# Substitutions in a nanobody against a bacterial DUF2442 domain-containing protein

The target is a bacterial DUF2442 domain-containing protein: MKYPRINYIEILENYKIFVIFNNGQIKIYSVSNLLNEKPFTAFRDKNLFLNAKKEQNGYGIIWNDEIDISEYEIWKNGKNIINLKNL

The starting nanobody, numbered sequentially along its chain, is: QVQLVETGGGLVQAGGSLRLSCAASGNISSAKLMGWFRQAPGKQRELVAAIMRSGRLVYADSVKGRFTISRDNTKGSVYLQMNSLKPEDTAVYYCAALDIDESVGPTMYWGRGTQVTVSS

Predicted complex (target, then binder):
Amino acid sequence: MKYPRINYIEILENYKIFVIFNNGQIKIYSVSNLLNEKPFTAFRDKNLFLNAKKEQNGYGIIWNDEIDISEYEIWKNGKNIINLKNL
Amino acid sequence: QVQLVETGGGLVQAGGSLRLSCAASGNISSAKLMGWFRQAPGKQRELVAAIMRSGRLVYADSVKGRFTISRDNTKGSVYLQMNSLKPEDTAVYYCAALDIDESVGPTMYWGRGTQVTVSS
């Protein structure tokens, strides 16, 4: 299954991530529900969470060698900001 | 209340250029994103270009190198310079602003749109 790559990311308040995909979709993804699961328990250090980087080809978000989140996870479970289909 | 008004659309030959302008009423200086979407007949609305509050620029792959988004920091006006236009760029172009309020969440404001038609 083909799904879009990430074009842009930005960290928001309250463990949320603003994401723009290559197809123009915009989503907000929350890691709040992951904070009790390894390896994401490390995000209780907010400085680590704030250092998120988009993987150079858009395949995910990387914090370090042990912690990343795939573009598929964000696409599947992120909340749409706009419903482009109904516009 | 925020209102967005687009100007600058029209008919142009392939290879030509147009400059779109978006005037905003109301305070949108804190908007997370301002930019341009477009919608061709029978297609979903798609992002063309955006300026983030941080000043970072985002472009759709299909327009990179041909379109340039810019902002007047004092007025909050947003512009889209469209060069090397192709028939595939034909669409209604909408100015958009995204505001994210911590208590009410995200709100997207849309202009009414301006038609851009590129003839071959």

Every structure and outcome here is a computed prediction, with nothing measured in a laboratory.

## Lys32 to Arg, Arg56 to Lys

How does predicted affinity change with Lys32 to Arg in the binder's CDR1 and Arg56 to Lys in its CDR2? It rises, and this mutant becomes the running best.

Arg32 keeps the salt bridge to target Glu10 but stops touching target Phe18, while Lys56 only grazes target Tyr8, where arginine packed. The binder's framework trades contacts, gaining some with target Gln25, Ile26 and Ile82 and losing others with Leu87. That adjustment may explain the gain, but neither substitution can be credited alone.

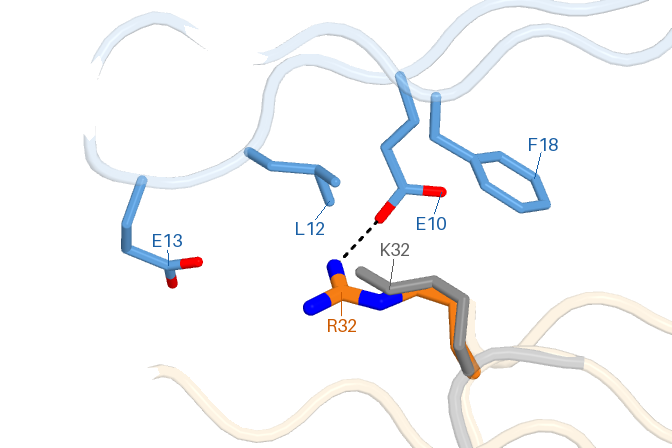
Lys32 to Arg near target Glu10, Leu12, Glu13 and Phe18, with the old side chain gray, the new orange and the target's residues blue. In every panel, a dashed line is a polar contact in that particular model; the text follows the consensus of the predictions, so the two can differ.

## Leu33 to Ile, Tyr59 to Arg, Glu102 to Lys

Would you expect these substitutions to hold the target more firmly than the running best does? No, the predicted hold is far weaker.

Previously, Leu33 in CDR1 brushed the target's hydrophobic surface, the backbone of Tyr59 in CDR2 hydrogen-bonded to target Asn7, and Glu102 in CDR3 lay against target Glu13. The mutant cannot be placed reliably, so its contacts offer no explanation.

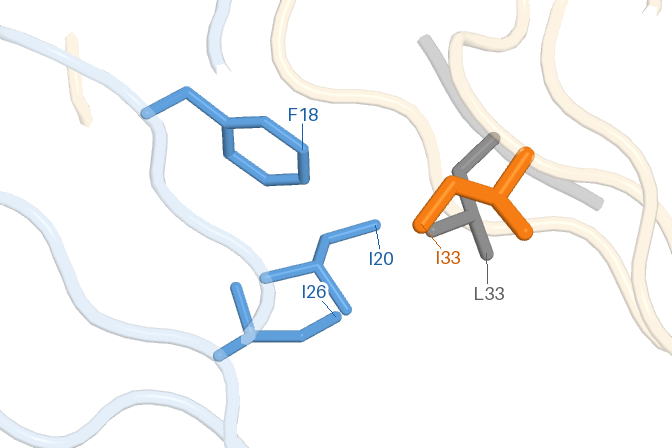
Leu33 to Ile beside target Phe18, Ile20 and Ile26.

## Val58 to Gly, Tyr59 to Asn, Ile100 to Trp

Is this mutant worse at binding than the running best? Yes, it is predicted to be far worse.

In CDR2, Gly58 gives up valine's packing against target Tyr8 and Ile20, and Asn59 loses the bond to target Asn7. In CDR3, Trp100 keeps target Leu12 but leaves Phe18 for Ile28 and Ile81 as the binder shifts. The added bulk apparently cannot replace the lost CDR2 contacts.

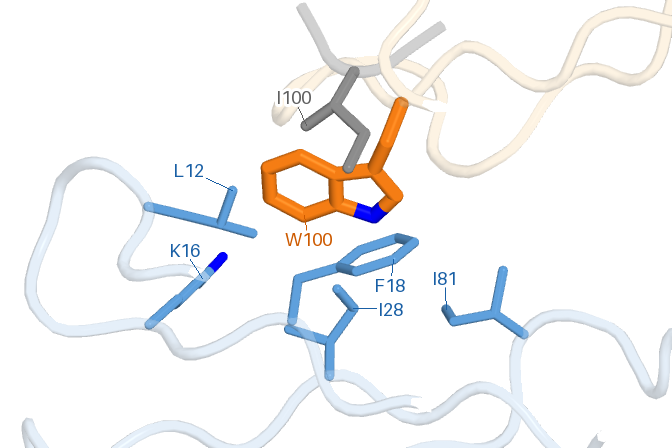
Ile100 to Trp among target Leu12, Phe18, Ile28 and Ile81.

## Arg32 to Tyr, Tyr109 to His

Do Arg32 to Tyr and Tyr109 to His cost us anything? Yes, predicted binding weakens.

Tyr32 rests against target Glu10, Leu12 and Phe18, but replaces the salt bridge with a hydrogen bond. His109 in CDR3 loses a glancing contact with target Asn86, and binder Ile100 leaves target Phe18. Any of these losses could outweigh the new packing.

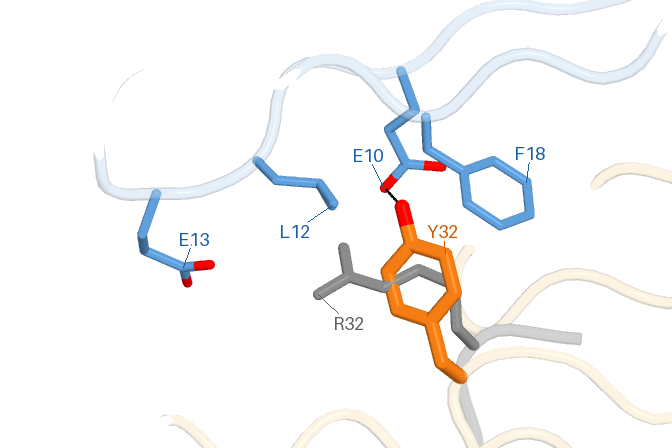
Arg32 to Tyr beside target Glu10, Leu12 and Phe18.

## Arg32 to Glu, Tyr59 to His

What happens to predicted affinity with Arg32 to Glu and Tyr59 to His? It falls steeply.

His59 keeps the backbone bond to target Asn7, but Glu32 brings a negative charge up to target Glu10. The binder shifts, shedding contacts with target Phe18, Ile20 and Asn22. Repulsion in place of a salt bridge is the likely cause.

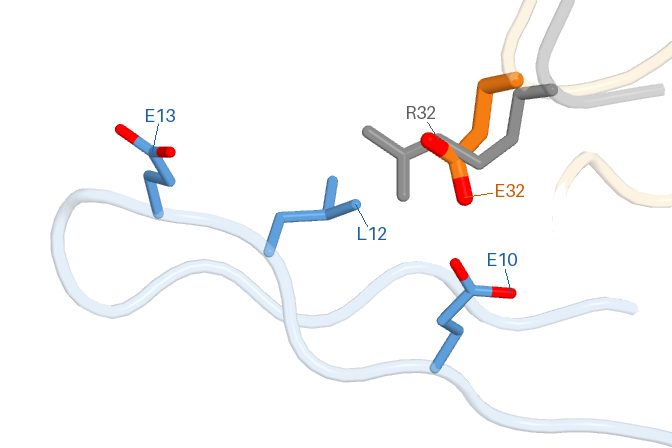
Arg32 to Glu near target Glu10, Leu12 and Glu13.

## Arg32 to Gln, Ser54 to Asn

Do you think Arg32 to Gln with Ser54 to Asn grips the target more firmly? No, about as firmly in the prediction, so the running best stays.

Gln32 exchanges the salt bridge for a hydrogen bond to target Glu10 and contact with Phe18. Asn54 in CDR2 hydrogen-bonds to target Tyr8, which serine hardly reached. These gains may offset the missing charge.

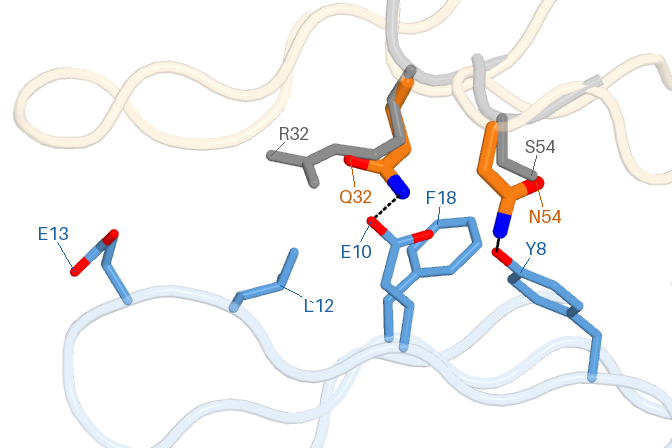
Arg32 to Gln and Ser54 to Asn with target Tyr8, Glu10 and Phe18.

## Arg32 to Thr, Ser54 to Ile

Do Arg32 to Thr and Ser54 to Ile make a poorer binder? Yes, much poorer by prediction.

No dependable pose emerges, so the new contacts are unknown. Threonine may be too short to reach target Glu10 as arginine did, and isoleucine's side chain cannot hydrogen-bond to target Tyr8.

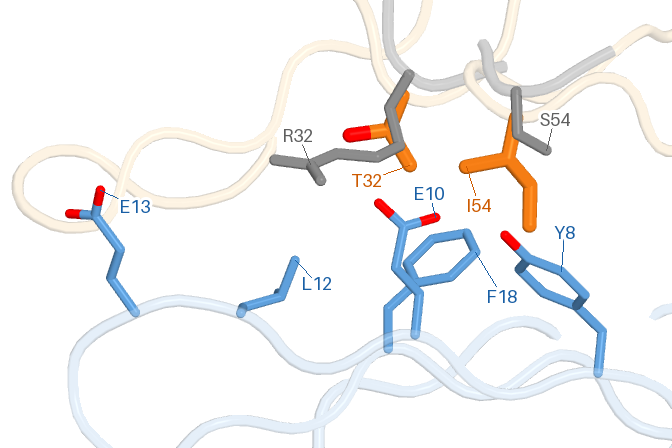
Arg32 to Thr and Ser54 to Ile with target Tyr8, Glu10 and Phe18.

## Arg32 to Glu, Ser54 to Val, Ile100 to Asp

Is there a price for these substitutions? Yes, a large loss of predicted binding.

In a shifted pose, Glu32 leaves target Glu10 for Leu12 and Glu13, and Val54 skims target Glu13 instead of Tyr8. Asp100 abandons hydrophobic packing for a salt bridge with target Lys16, while binder Lys56 pairs with target Glu10. New salt bridges seem poor compensation for disturbing the original arrangement.

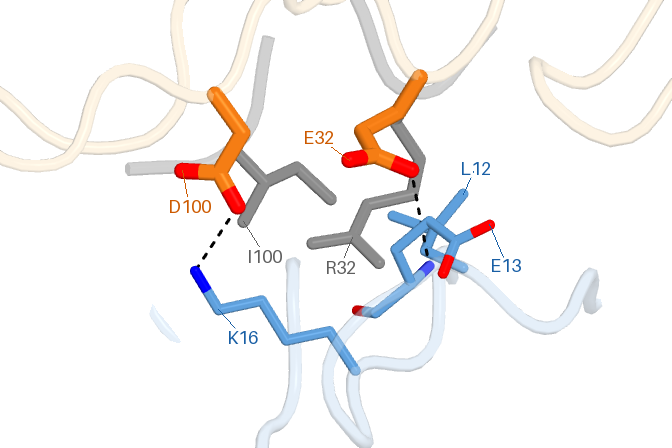
Arg32 to Glu and Ile100 to Asp near target Leu12, Glu13 and Lys16, with the old binder overlaid on the new pose.

## Met34 to Ile, Ser54 to Asn, Leu98 to Val

How does predicted affinity respond to this combination? It rises, and all three substitutions enter the running best.

Asn54 again bonds to target Tyr8, now with Arg32 retained, and binder Leu33 settles against target Phe18. Position 34 in CDR1 has no stable target contact before or after, while Val98 in CDR3 loosens leucine's packing against target Phe18 and Ile81. The hydrogen bond plausibly helps, though its effect is not isolated.

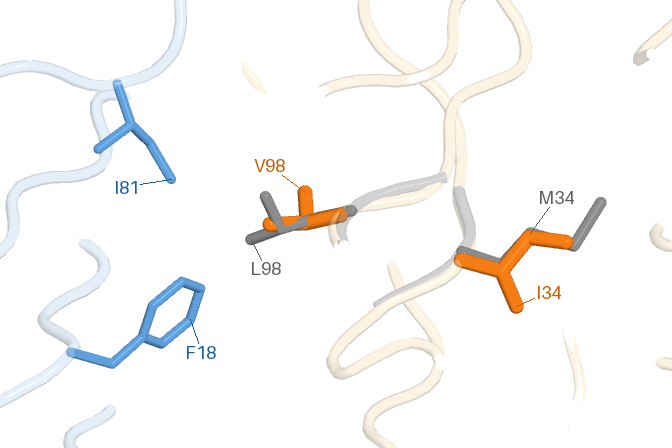
Leu98 to Val and Met34 to Ile with target Phe18 and Ile81.

## Arg32 to Ser, Asn54 to Trp, Lys56 to Arg

What is your guess: does this mutant hold the target more firmly? No, far less firmly, as modelled.

Arg56 lies against target Tyr8, as Lys56 does in the running best, but Ser32 and Trp54 find no lasting partners. Losing both the salt bridge to target Glu10 and the hydrogen bond to Tyr8 probably explains the drop.

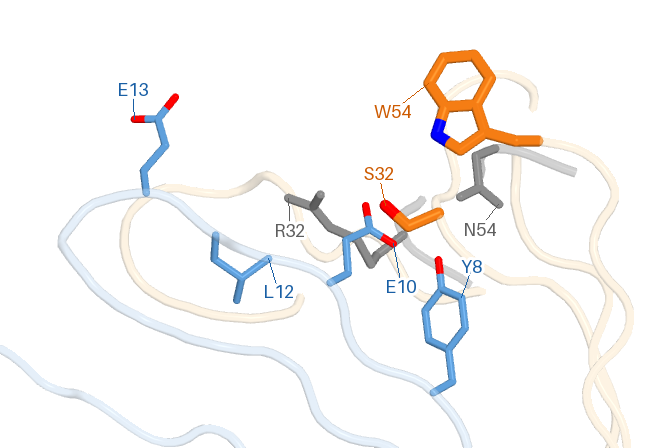
Arg32 to Ser and Asn54 to Trp near target Tyr8 and Glu10.

## Arg32 to Phe, Leu33 to Met, Glu102 to Asp

Does this mutant bind worse than the running best? Yes, it is predicted to.

Phe32 covers target Glu10, Leu12 and Phe18, and Met33 keeps target Phe18 while adding Ile26. Asp102, like glutamate, leaves a negative charge near target Glu13. As with Tyr32, extra packing seems not to repay the lost salt bridge.

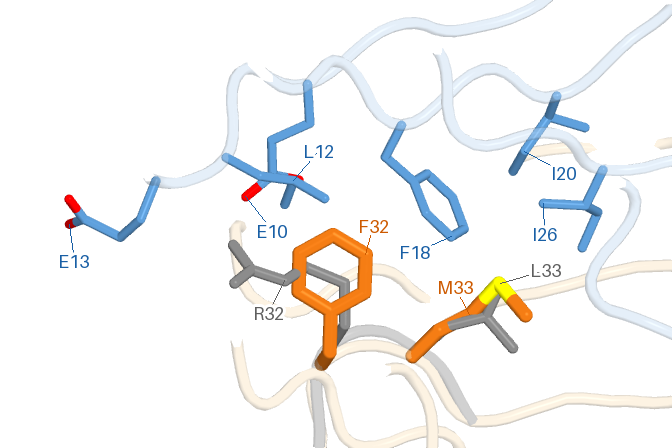
Arg32 to Phe and Leu33 to Met with target Glu10, Leu12, Phe18 and Ile26.

## Arg32 to Leu, Leu33 to Arg, Met108 to Arg

Do we give up any binding here? Yes, the predicted loss is large.

Leu32 disengages, and Arg33 takes over the salt bridge to target Glu10. Arg108 in CDR3 meets target Ile82, whereas methionine grazed Ile81. The binder shifts and loses framework contacts with target Gln25 and Ile26, suggesting that the charge's exact position matters.

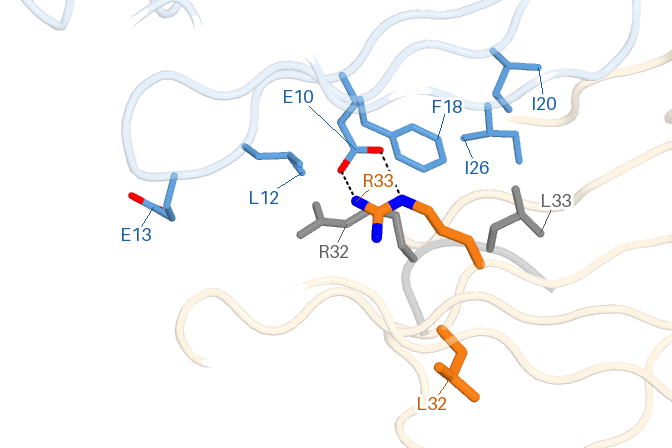
Leu33 to Arg and Arg32 to Leu near target Glu10, Phe18 and Ile26.

## Lys56 to Arg, Met108 to Ser

What do Lys56 to Arg and Met108 to Ser do to predicted affinity? It holds about steady, and neither is kept.

Either long, basic side chain at 56 can lean on target Tyr8, and Ser108 forfeits only a faint contact with target Ile81. Gains and losses elsewhere appear to balance.

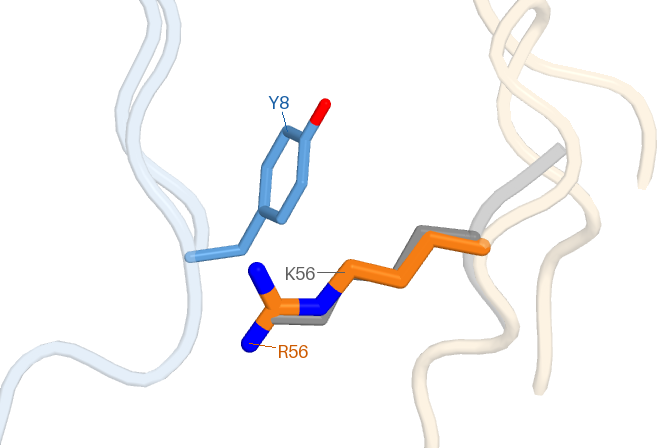
Lys56 to Arg beside target Tyr8.

## Lys56 to Arg, Val58 to Ser, Tyr59 to Phe

Would you say these substitutions tighten the hold on the target? No, the predicted hold is much looser.

Phe59 preserves the backbone bond to target Asn7, but Arg56 now scarcely reaches target Tyr8. Ser58 trades packing against target Tyr8 and Ile20 for a hydrogen bond to Asn7. Since Arg56 was just tolerated, losing the hydrophobic valine is the leading suspect.

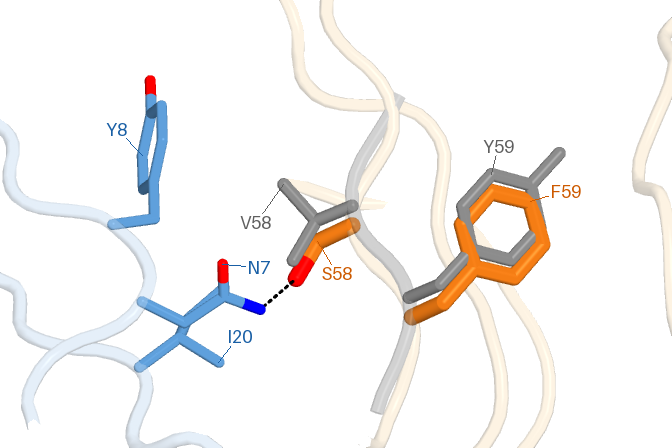
Val58 to Ser and Tyr59 to Phe with target Asn7, Tyr8 and Ile20.

## Val98 to Leu, Ile100 to Val, Met108 to Ser

Is this CDR3 mutant a worse binder than the running best? No, it is predicted to be better, and it takes over.

Val100 keeps target Leu12 and Phe18 and adds Ile28. The restored Leu98 brushes target Ile26 and Ile82 instead of Phe18 and Ile81, and Ser108 again sits free. Framework Gln44 and Arg45 gain contacts with target Asn83. The smaller Val100 may seat the loop better, but it is not tested alone.

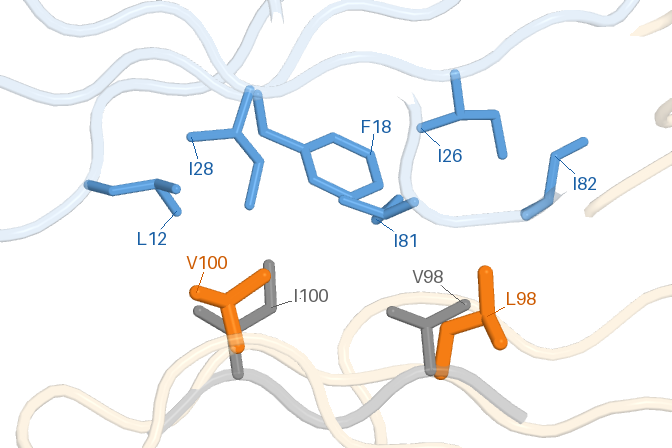
Ile100 to Val and Val98 to Leu among target Leu12, Phe18, Ile26, Ile28 and Ile82.

## Arg32 to Lys, Val58 to Ile, Val100 to Ser

Does this set cost us any binding? Yes, predicted binding drops.

Lys32 retains the salt bridge but lacks the packing that Arg32 now makes with target Leu12 and Phe18. Ser100 keeps only target Phe18, Ile58 preserves valine's contacts, and binder Asn54 loses its hydrogen bond. Keeping the charge is apparently not enough when nearby contacts thin out.

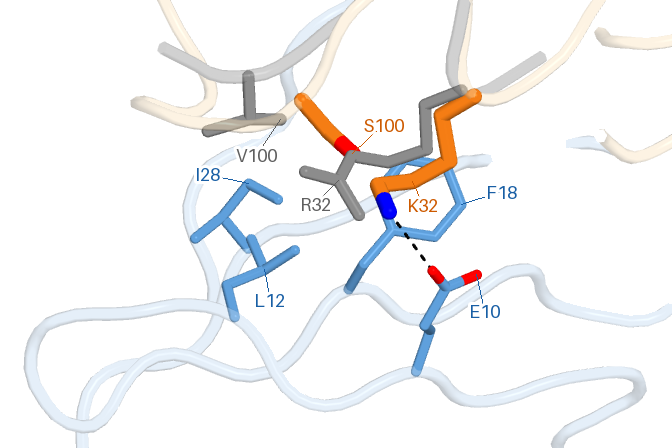
Arg32 to Lys and Val100 to Ser with target Glu10, Leu12, Phe18 and Ile28.

## Arg32 to Gly, Val58 to Ser, Tyr59 to Phe

Where does predicted affinity go with these substitutions? It falls sharply.

Gly32 loses all of arginine's contacts, and Ser58 leaves target Tyr8 and Ile20, merely skimming Asn7. Phe59 keeps its backbone bond, yet the binder shifts, probably because two anchors disappear together.

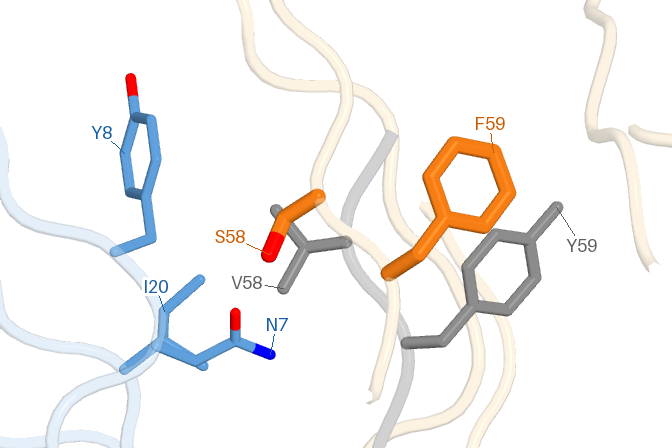
Val58 to Ser and Tyr59 to Phe beside target Asn7, Tyr8 and Ile20.

## What this target wants from a binder

The overall best is the mutant made by Val98 to Leu, Ile100 to Val and Met108 to Ser. It differs from the start by Arg32, Ile34, Asn54, Lys56, Val100 and Ser108, and is predicted to bind far better, with a confidently modelled interface.

Its sequence is: QVQLVETGGGLVQAGGSLRLSCAASGNISSARLIGWFRQAPGKQRELVAAIMRNGKLVYADSVKGRFTISRDNTKGSVYLQMNSLKPEDTAVYYCAALDVDESVGPTSYWGRGTQVTVSS

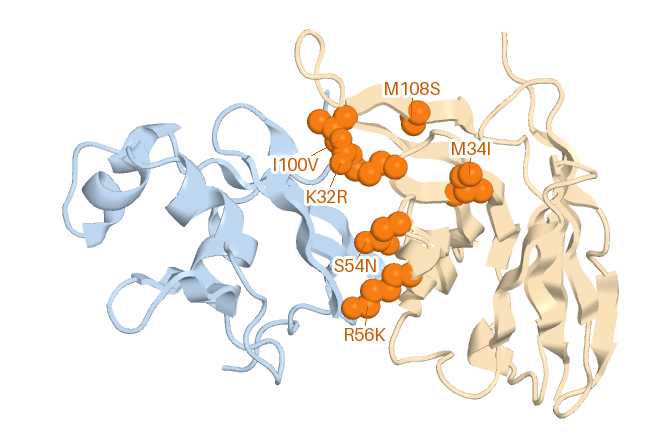
The final complex, with the target pale blue, the binder pale orange and side chains that differ from the start as orange spheres.

The predictions favor arginine at binder position 32, pairing with target Glu10 while lying across Leu12 and Phe18. They favor compact hydrophobic side chains at 58, against target Tyr8 and Ile20, and at 100, against target Leu12, Phe18 and Ile28. Target Tyr8 appears to welcome a hydrogen bond from Asn54 and either lysine or arginine at 56. The binder's Tyr59 backbone and framework Phe37, Arg45, Leu47, Asp61 and Trp110 provide further support.

Although substitutions always come in groups here, the predictions argue against acidic, small or aromatic residues at 32, moving its charge to 33, glycine or serine at 58, and polar or very bulky residues at 100.